Shaping a helical minibinder for an MpsC domain

A tyrosine is the only aromatic residue in this binding site, a mostly helical surface where leucines and other nonpolar side chains mingle with polar and charged ones. The target is the Na+-translocating membrane potential-generating system MpsC domain-containing protein from Chamaesiphon, possibly just one domain of it.

Target sequence: MVNAELTVGQLERKLSQKLQALYKEKLGHRPSQITCKLFDQKVVIIIEDSITPTEQLLLATGDNRLAEQVRSNLDEAIAPYIRETIEQILEAKVEDLLIDATIETGRMAIVTVLADNPIARKIEATPKGKKLPKASAIPFS

Starting binder, 78 residues: SEEELEKLKKKLEKAKNKLIKKYKEFLKEVKEIAEEKGKKKAFNFFLEKHKYFNKLFAAVLEGFKAIKEEERRRRRRR

Co-folded model of the target and the binder:
């Protein structure tokens, strides 16, 4: 399917699925959930249970500083692949990619700023009595 | 038996400690590669070997979980 045939929600799910596969392929660890939300020229990605078995064991033994170093290394190493995945799925260039994690809760956040609106099929609006036009790029703000 | 369960616990603890030691040595290798050959090469080496370590750490975690479940089951039956 080309992006003009996908709703924003379908693009979000496709990106989530591809990021799940990326994490499994590159880290050998599949997060329990990845939620992607597109708005304007931004993508927010929340990853649950992102902490790898290595990090989990280091935390369990009280080696928190080492676990945090591992997370920092992983995030820095995987960032180029996350950028590529976002660009491929959304067919838009990434201008900024910001990654941070809360190792104690196993949660990771990625905030992405895109150079252009991704193209998606528009869904008809609810209730102000107006229907939206056909698929177009997601508008700014 | 409780004796066999305690022996498994000790073996698993030893395996955990050896694995953490090996992982620290690996991180030193990554740092050396970054200094000698650049960050890109170091990150690719890190990701490849880290996948291997994740499998080993996952196995140790599963072992401890299994022991903990067996201990909980035995307490309930007493």
């Amino acid at each position: 399917m080309v992006n003009a045939e996908l709703t924003v929600g379908q693009l979000e799910r496709k990106l989530s699925q591809k990021l799940q596969a990326l994490y499994k392929e590159k880290l050998g660890h599949r997060p329990s959930q990845i939620t992607c939300k597109l708005f304007d020229q931004k993508v927010v990605i929340i990853i649950e249970d992102s902490i790898t078995p290595t990090e989990q064991l280091l935390l369990a033994t009280g080696d928190n500083r080492l676990a945090e170093q591992v997370r920092s290394n992983l995030d820095e190493a995987i960032a180029p692949y996350i950028r590529e995945t976002i660009e491929q799925i959304l067919e838009a260039k990434v201008e900024d990619l910001l990654i941070d994690a809360t190792i104690e809760t196993g949660r990771m956040a990625i905030v992405t700023v895109l150079a252009d609106n991704p193209i998606a099929r528009k869904i008809e609006a609810t209730p102000k009595g107006k229907k939206l036009p056909k698929a177009s790029a997601i508008p700014f703000s | 038996s409780e004796e066999e369960l305690e022996k498994l616990k000790k073996k698993l603890e030893k395996a955990k400690n050896k694995l953490i030691k090996k992982y620290k040595e690996f991180l030193k290798e990554v740092k050396e590669i970054a200094e000698e050959k650049g960050k890109k090469k170091a990150f690719n080496f890190f990701l490849e070997k880290h996948k291997y370590f994740n499998k080993l750490f996952a196995a140790v975690l599963e072992g401890f979980k299994a022991i903990k479940e067996e201990e909980r089951r035995r307490r309930r039956r007493r």

Nothing here is measured: the structures are predictions, and each outcome comes from comparing modelled interfaces.

The binder meets the target with two helices. The first runs past target L57, L58, T61, L66 and V70, and the second stretches from target Y81 past T54 to L57. Edits always refer to the binder, and each trial is made on and compared with the running best, initially the starting design.

Trial 1. What does F43L/K51R do?

Result: The predicted effect is neutral, and neither edit is kept. In helix 2, leucine 43 covers target E76 and A77 as phenylalanine did. Arginine 51 preserves the lysine's hydrogen bond to the backbone of target E25, though it leaves G28. Similar chemistry seems to serve at both positions.

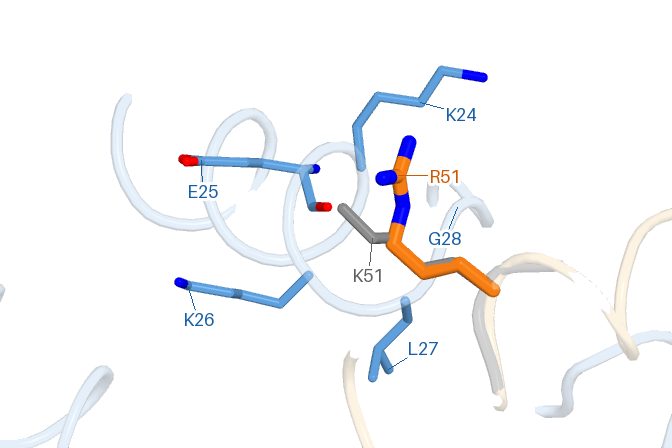
K51R beside target E25, K26, L27 and G28, with the old side chain gray, the new one orange and target residues blue. Here and below, any dashes link polar atoms that lie close in one sampled model; the text counts only contacts that most of the models share.

Trial 2. How does L27I/L61I fare?

Result: Predicted binding is essentially unchanged, so the starting design stays. Binder position 27, in helix 1, only grazes the target with either side chain. In helix 2, isoleucine 61 gives up target Q56 but retains P53 and L57, so the nonpolar contact survives the change of shape.

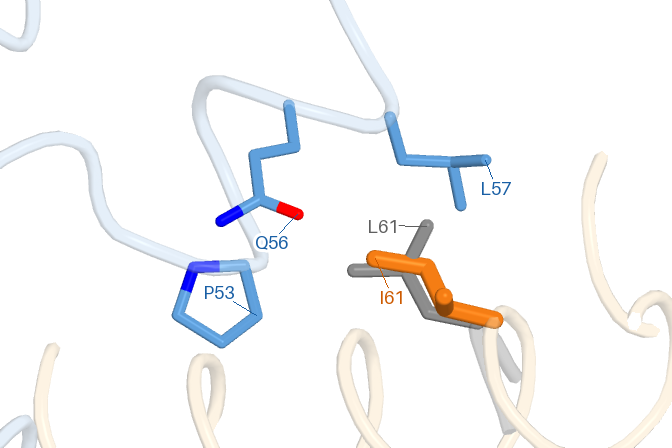
L61I with target P53, Q56 and L57.

Trial 3. What follows from K39R/F46V?

Result: The pair is predicted to be neutral and is set aside. Arginine 39 maintains the salt bridge to target E76. Valine 46, in helix 2, trades target N73 and L74 for A77, while binder H50 gains a hydrogen bond to target T52. Such adjustments may offset the missing ring.

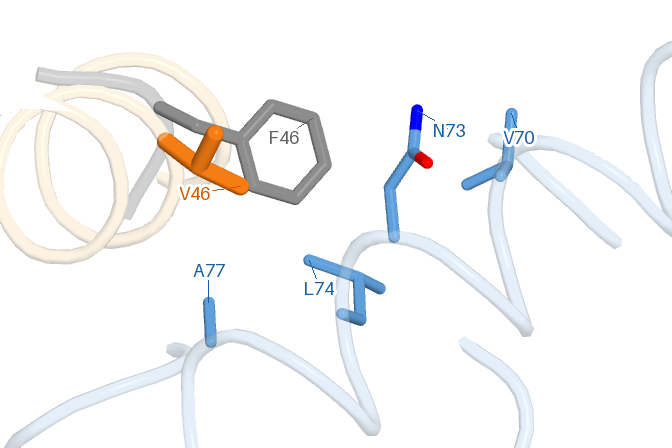
F46V near target N73, L74 and A77.

Trial 4. What about K16M/F46H?

Result: This is predicted to impair binding and is dropped. In helix 1, methionine 16 holds target T61 but loses L57. Histidine 46 places a polar ring against target V70, N73 and L74. The binder's K39 salt bridge and its N44 hydrogen bond to target Y81 also disappear, so the cost cannot be assigned to one edit.

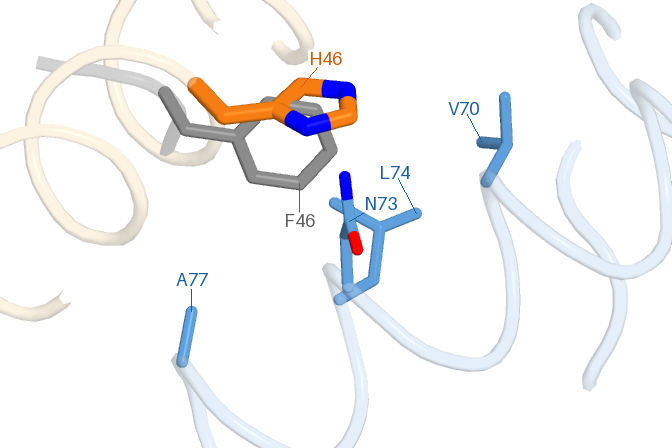
F46H among target V70, N73, L74 and A77.

Trial 5. What happens with F46L/H50L?

Result: The modelled interface deteriorates sharply, and the pair is discarded. Leucine 46 retains target N73 without L74, and leucine 50, a turn along, retains L74 without T54. Since the design tolerated valine at 46, suspicion leans toward position 50, where leucine offers no polar group to the nearby target threonines.

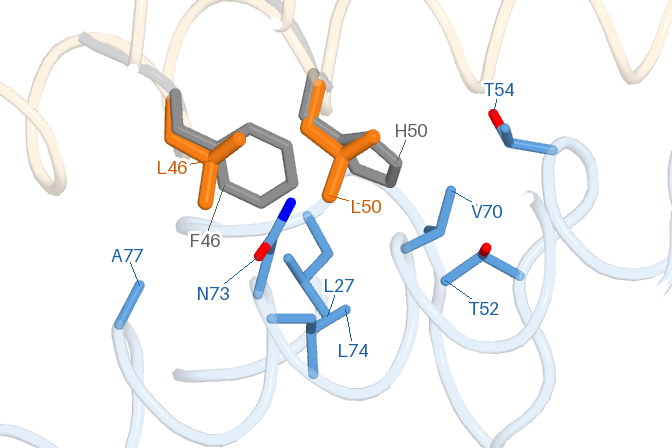
H50L and F46L facing target T52, T54, N73 and L74.

Trial 6. What does I20S/K21A bring?

Result: It is predicted to improve binding and becomes the running best. In helix 1, isoleucine 20 rested against target L58, whereas serine merely brushes L58, D63 and L66. Position 21 has no lasting contact either way. Binder K16 now forms a salt bridge with target D63, and binder F57 and F64 reach target L58 and L57 respectively, though the K39 bridge is lost. The smaller serine may let its neighbours settle closer, but the edits are not tested separately.

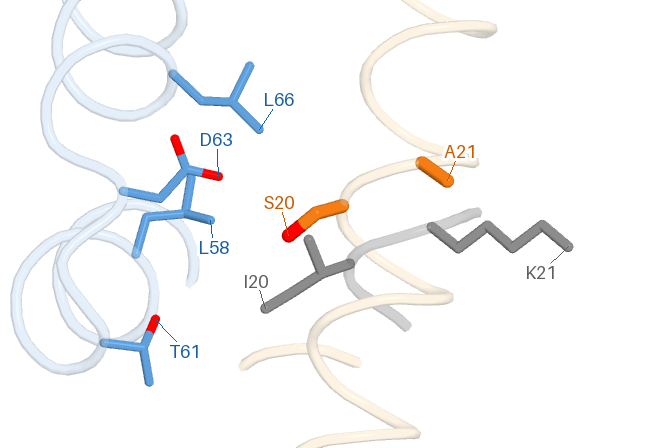
I20S and K21A with target L58, T61, D63 and L66.

Trial 7. How does F43Y/L47S compare?

Result: The predicted effect is negative, so neither edit carries forward. Tyrosine 43 keeps the contacts with target E76 and A77. Leucine 47 lay against target K26, A77 and Y81, but serine offers only a hydrogen bond to the K26 backbone. That is probably a poor exchange for nonpolar packing, and binder K16 also loses its salt bridge.

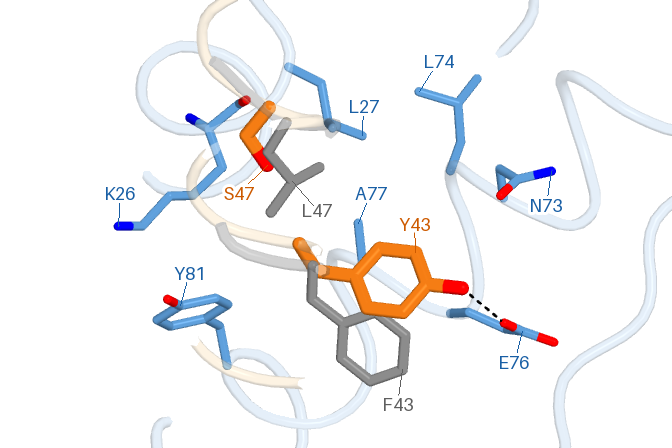
L47S and F43Y near target K26, E76, A77 and Y81.

Trial 8. What comes of N44S/F46K?

Result: The pair is predicted to weaken binding and is left behind. The shorter serine 44 loses the hydrogen bond to target Y81. Lysine 46 hydrogen-bonds to target N73 and pairs with E76, but abandons L74. The new polar contacts apparently do not repay these losses.

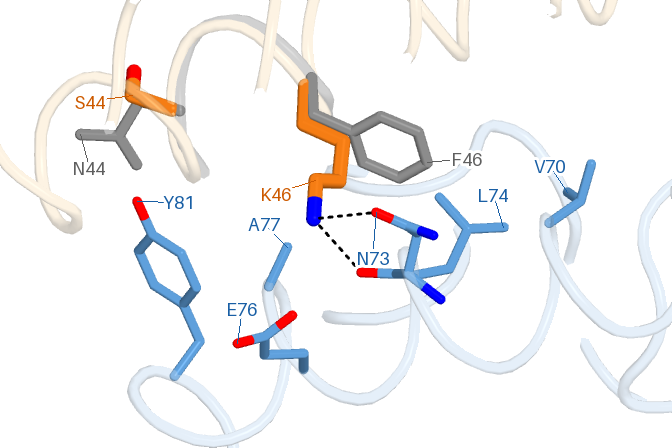
F46K and N44S with target N73, L74, E76 and Y81.

Trial 9. What does K24L/F57N do?

Result: The predicted effect is strongly negative, and the running best stands. Leucine 24, in helix 1, meets target L66 as lysine did. Binder F57, in helix 2, covered target T54, L57 and L58, while asparagine hydrogen-bonds to T54 and loses L58. A small amide seems a poor substitute for a ring beside these leucines.

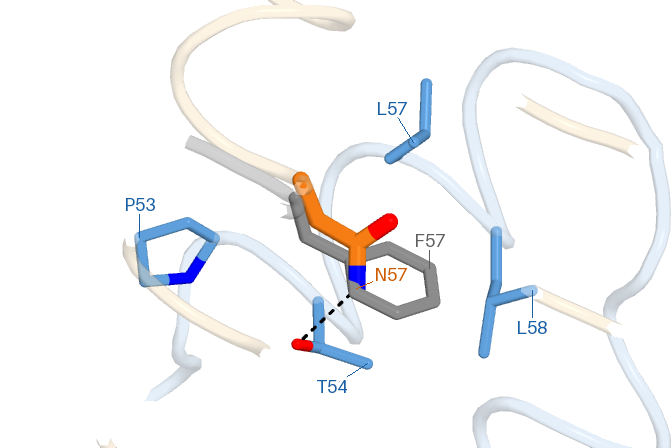
F57N against target P53, T54, L57 and L58.

Trial 10. How does V60L/I67V fare?

Result: The modelled interface is about as good as before, and the edits are not adopted. Late in helix 2, either side chain at 60 touches target L57, and neither at 67 makes a persistent contact. These conservative swaps leave the packing much the same.

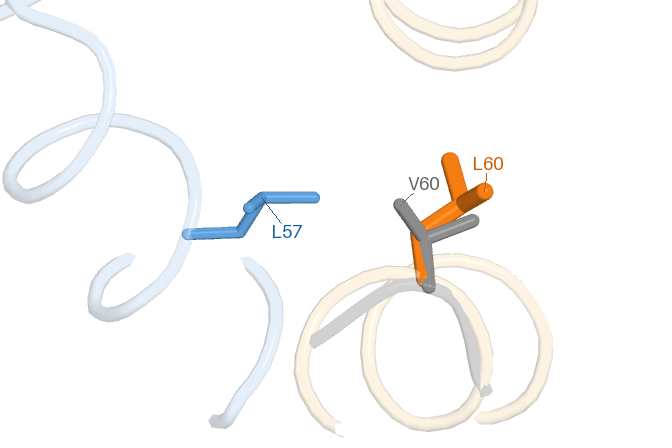
V60L beside target L57.

Trial 11. What happens with K16N/Y23V?

Result: This is predicted to be deleterious and is dropped. Asparagine 16 hydrogen-bonds to target T61 but loses L57 and, being uncharged, the salt bridge with D63. Valine 23, further along helix 1, touches target L66 in place of V70, and binder F57 slips off target L58. Either shortened side chain could be responsible.

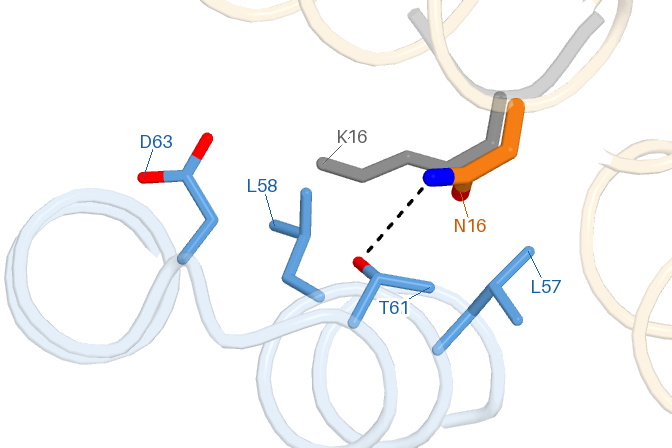
K16N with target L57, L58, T61 and D63.

Trial 12. What about K16L/F57L?

Result: Binding is predicted to weaken greatly, so the pair is rejected. Leucine 16 keeps target L57 but loses T61 and D63. Leucine 57 gains target P53 and loses L58, and binder V60 and L61 both leave target L57. Salt bridges from binder K24 and K39 do not rescue the design, which suggests that the packing here needs more than a merely nonpolar residue at 57, though K16L may share the blame.

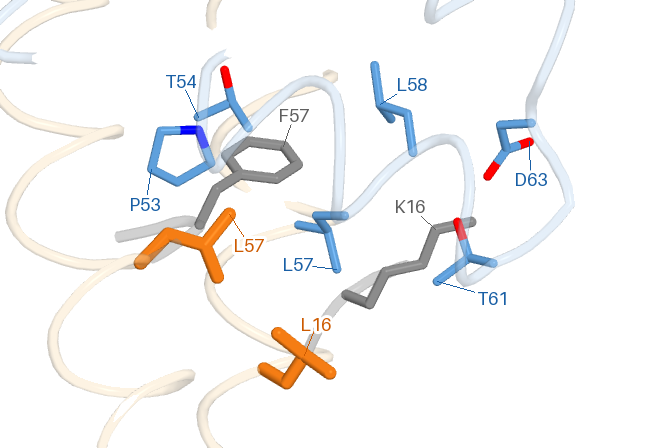
F57L and K16L near target P53, L57, L58, T61 and D63.

Trial 13. What follows from S20Q/N54A?

Result: The modelled interface deteriorates markedly, and neither edit is kept. Binder N54, in helix 2, hydrogen-bonded to the backbone of target L27 and to both backbone and side chain of T54, which alanine's methyl group cannot do. Glutamine 20 meets target L58 and bonds to D63, while binder K16 loses its bridge to that aspartate. Both changes plausibly contribute.

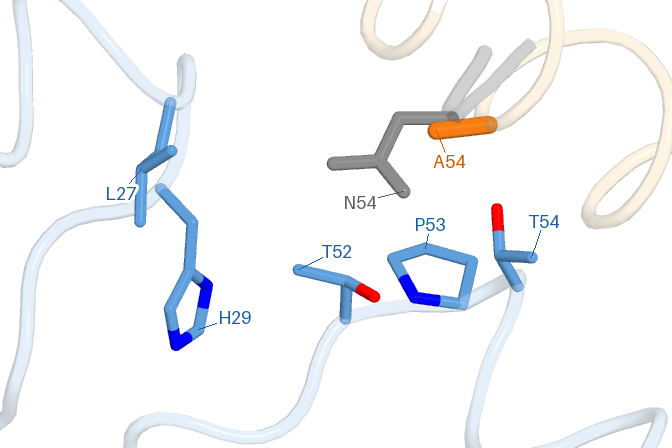
N54A facing target L27, T52, P53 and T54.

Trial 14. What does L47M/F64V bring?

Result: It is predicted to impair binding severely and is discarded. Methionine 47 retains the leucine's partners and adds target L27 and I78. Binder F64, late in helix 2, lay across target L57 and T61, but valine scarcely reaches L57. Losing that ring is the likelier cause, although methionine's flexibility could also carry a cost.

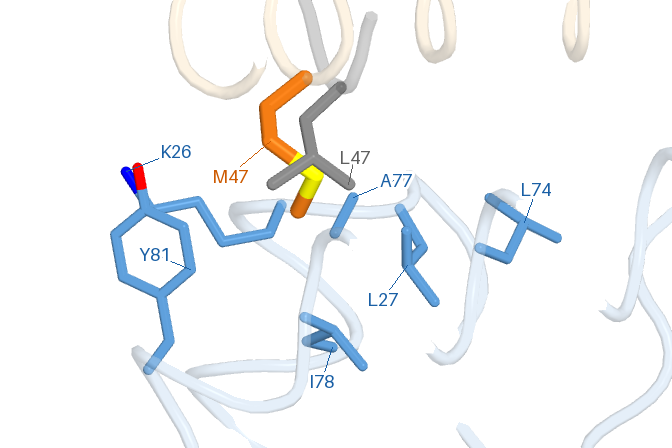
L47M among target K26, L27, A77, I78 and Y81.

Trial 15. How does L27N/H50Y compare?

Result: The predicted effect is neutral, leaving the running best in place. Tyrosine 50 keeps the histidine's contacts with target T54 and L74, adds V70 and hydrogen-bonds to T52. Asparagine 27 bonds to target N73, as binder Y23 now does too. The contacts do not explain why these additions bring no net gain.

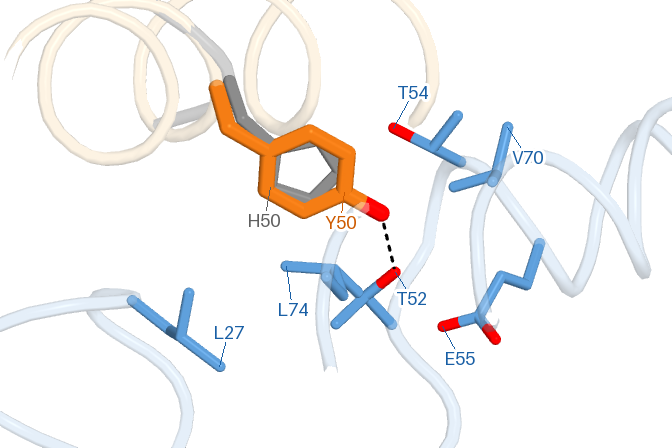
H50Y with target T52, T54, V70 and L74.

Trial 16. What comes of F46W/K51I?

Result: The pair is predicted to be highly deleterious and is set aside. Tryptophan 46 touches the same target N73, L74 and A77, though binder H50 shifts off target T54. Isoleucine 51 retains only target K26, losing L27, G28 and the hydrogen bond to the E25 backbone. That loss may matter, as may crowding by the larger ring.

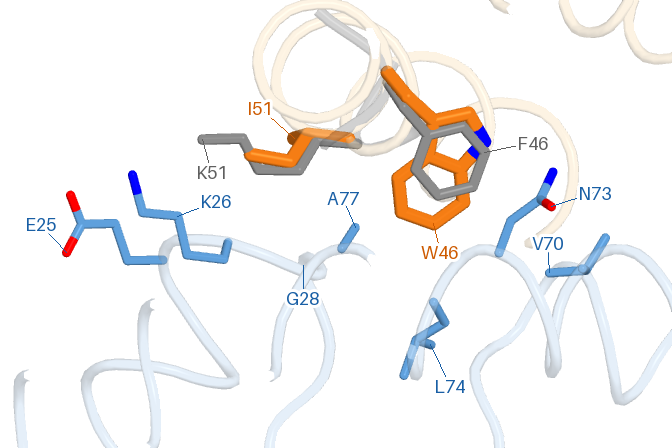
F46W and K51I near target E25, K26, N73, L74 and A77.

Trial 17. What does L61Y/F64Q do?

Result: The modelled interface deteriorates steeply, and the edits are dropped. Tyrosine 61 keeps target Q56 and L57 but loses P53. Glutamine 64 only skims target L57 and T61. As with valine there, removing the phenylalanine probably leaves this patch poorly covered.

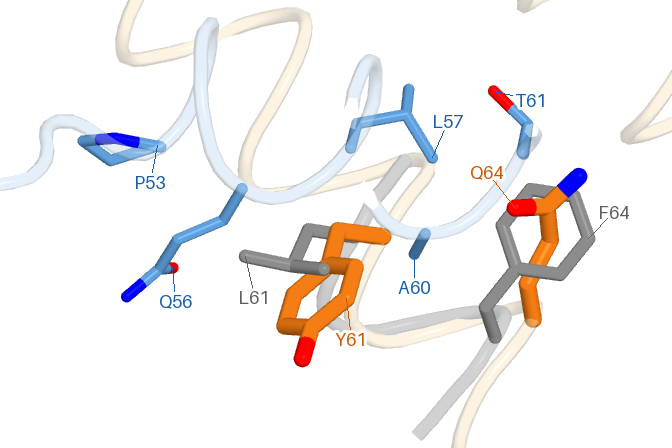
L61Y and F64Q beside target P53, Q56, L57 and T61.

Trial 18. What happens with L27V/H50Y?

Result: This is predicted to strengthen binding and becomes the running best. Tyrosine 50 lies against target L27, T52, T54, V70 and L74 and hydrogen-bonds to T52, a mixed pocket that seems to suit a ring bearing a hydroxyl. Binder Y23 gains a hydrogen bond to target N73, and binder N54 one to target T52. Valine 27 hardly touches N73, yet it is the only difference from trial 15. Perhaps a small nonpolar residue lets its neighbours fit better, but the contacts do not settle this.

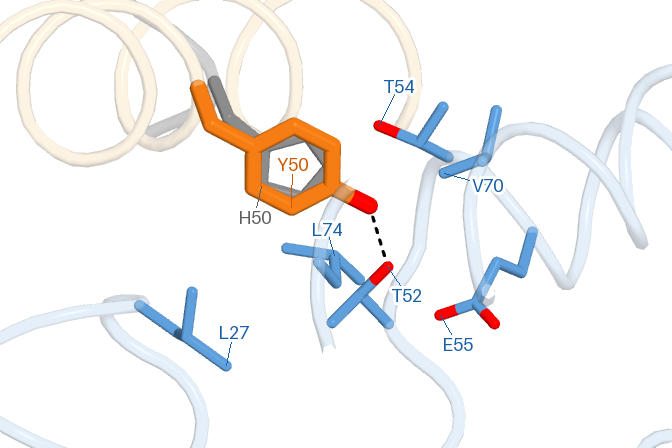
H50Y among target L27, T52, T54, V70 and L74.

The best design overall carries I20S/K21A/L27V/H50Y. It is predicted to bind better than the start, and its interface is modelled with confidence.

Final sequence: SEEELEKLKKKLEKAKNKLSAKYKEFVKEVKEIAEEKGKKKAFNFFLEKYKYFNKLFAAVLEGFKAIKEEERRRRRRR

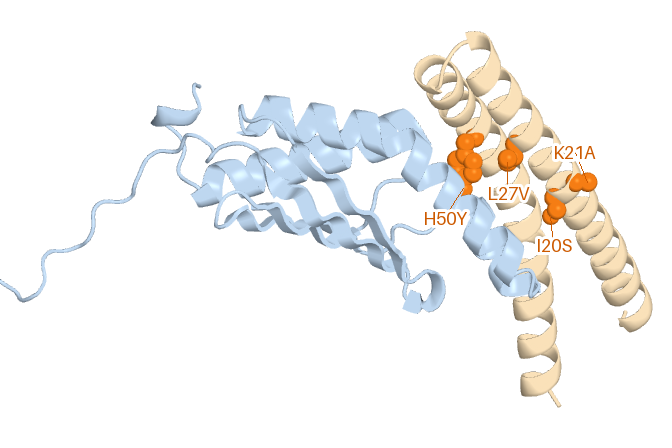
The whole final complex, with the target pale blue, the binder pale orange and the side chains that differ from the start as orange spheres.

What does this target want from a binder? Because the edits came in pairs, advice on single positions is inference. At the centre, the predictions favor binder N54 bonding to target L27, T52 and T54, and tyrosine at binder 50 together with valine at 27. They favor phenylalanines at binder 57 and 64 over the target's L57 region, and a long, positive side chain at 51, lysine or arginine, to reach the backbone of target E25.

Toward target Y81, the predictions favor keeping binder N44, L47 and F46, though valine at 46 is tolerated alongside K39R. In helix 1 they favor K16 paired with target D63, Y23 against target V70 and N73, and small residues at 20 and 21. Conservative swaps appear acceptable at binder 39, 43, 60, 61 and 67. They argue against shrinking the rings at 57 and 64, stripping the polar groups from 16, 50, 51 or 54, and trading nonpolar packing at 46 or 47 for new polar contacts.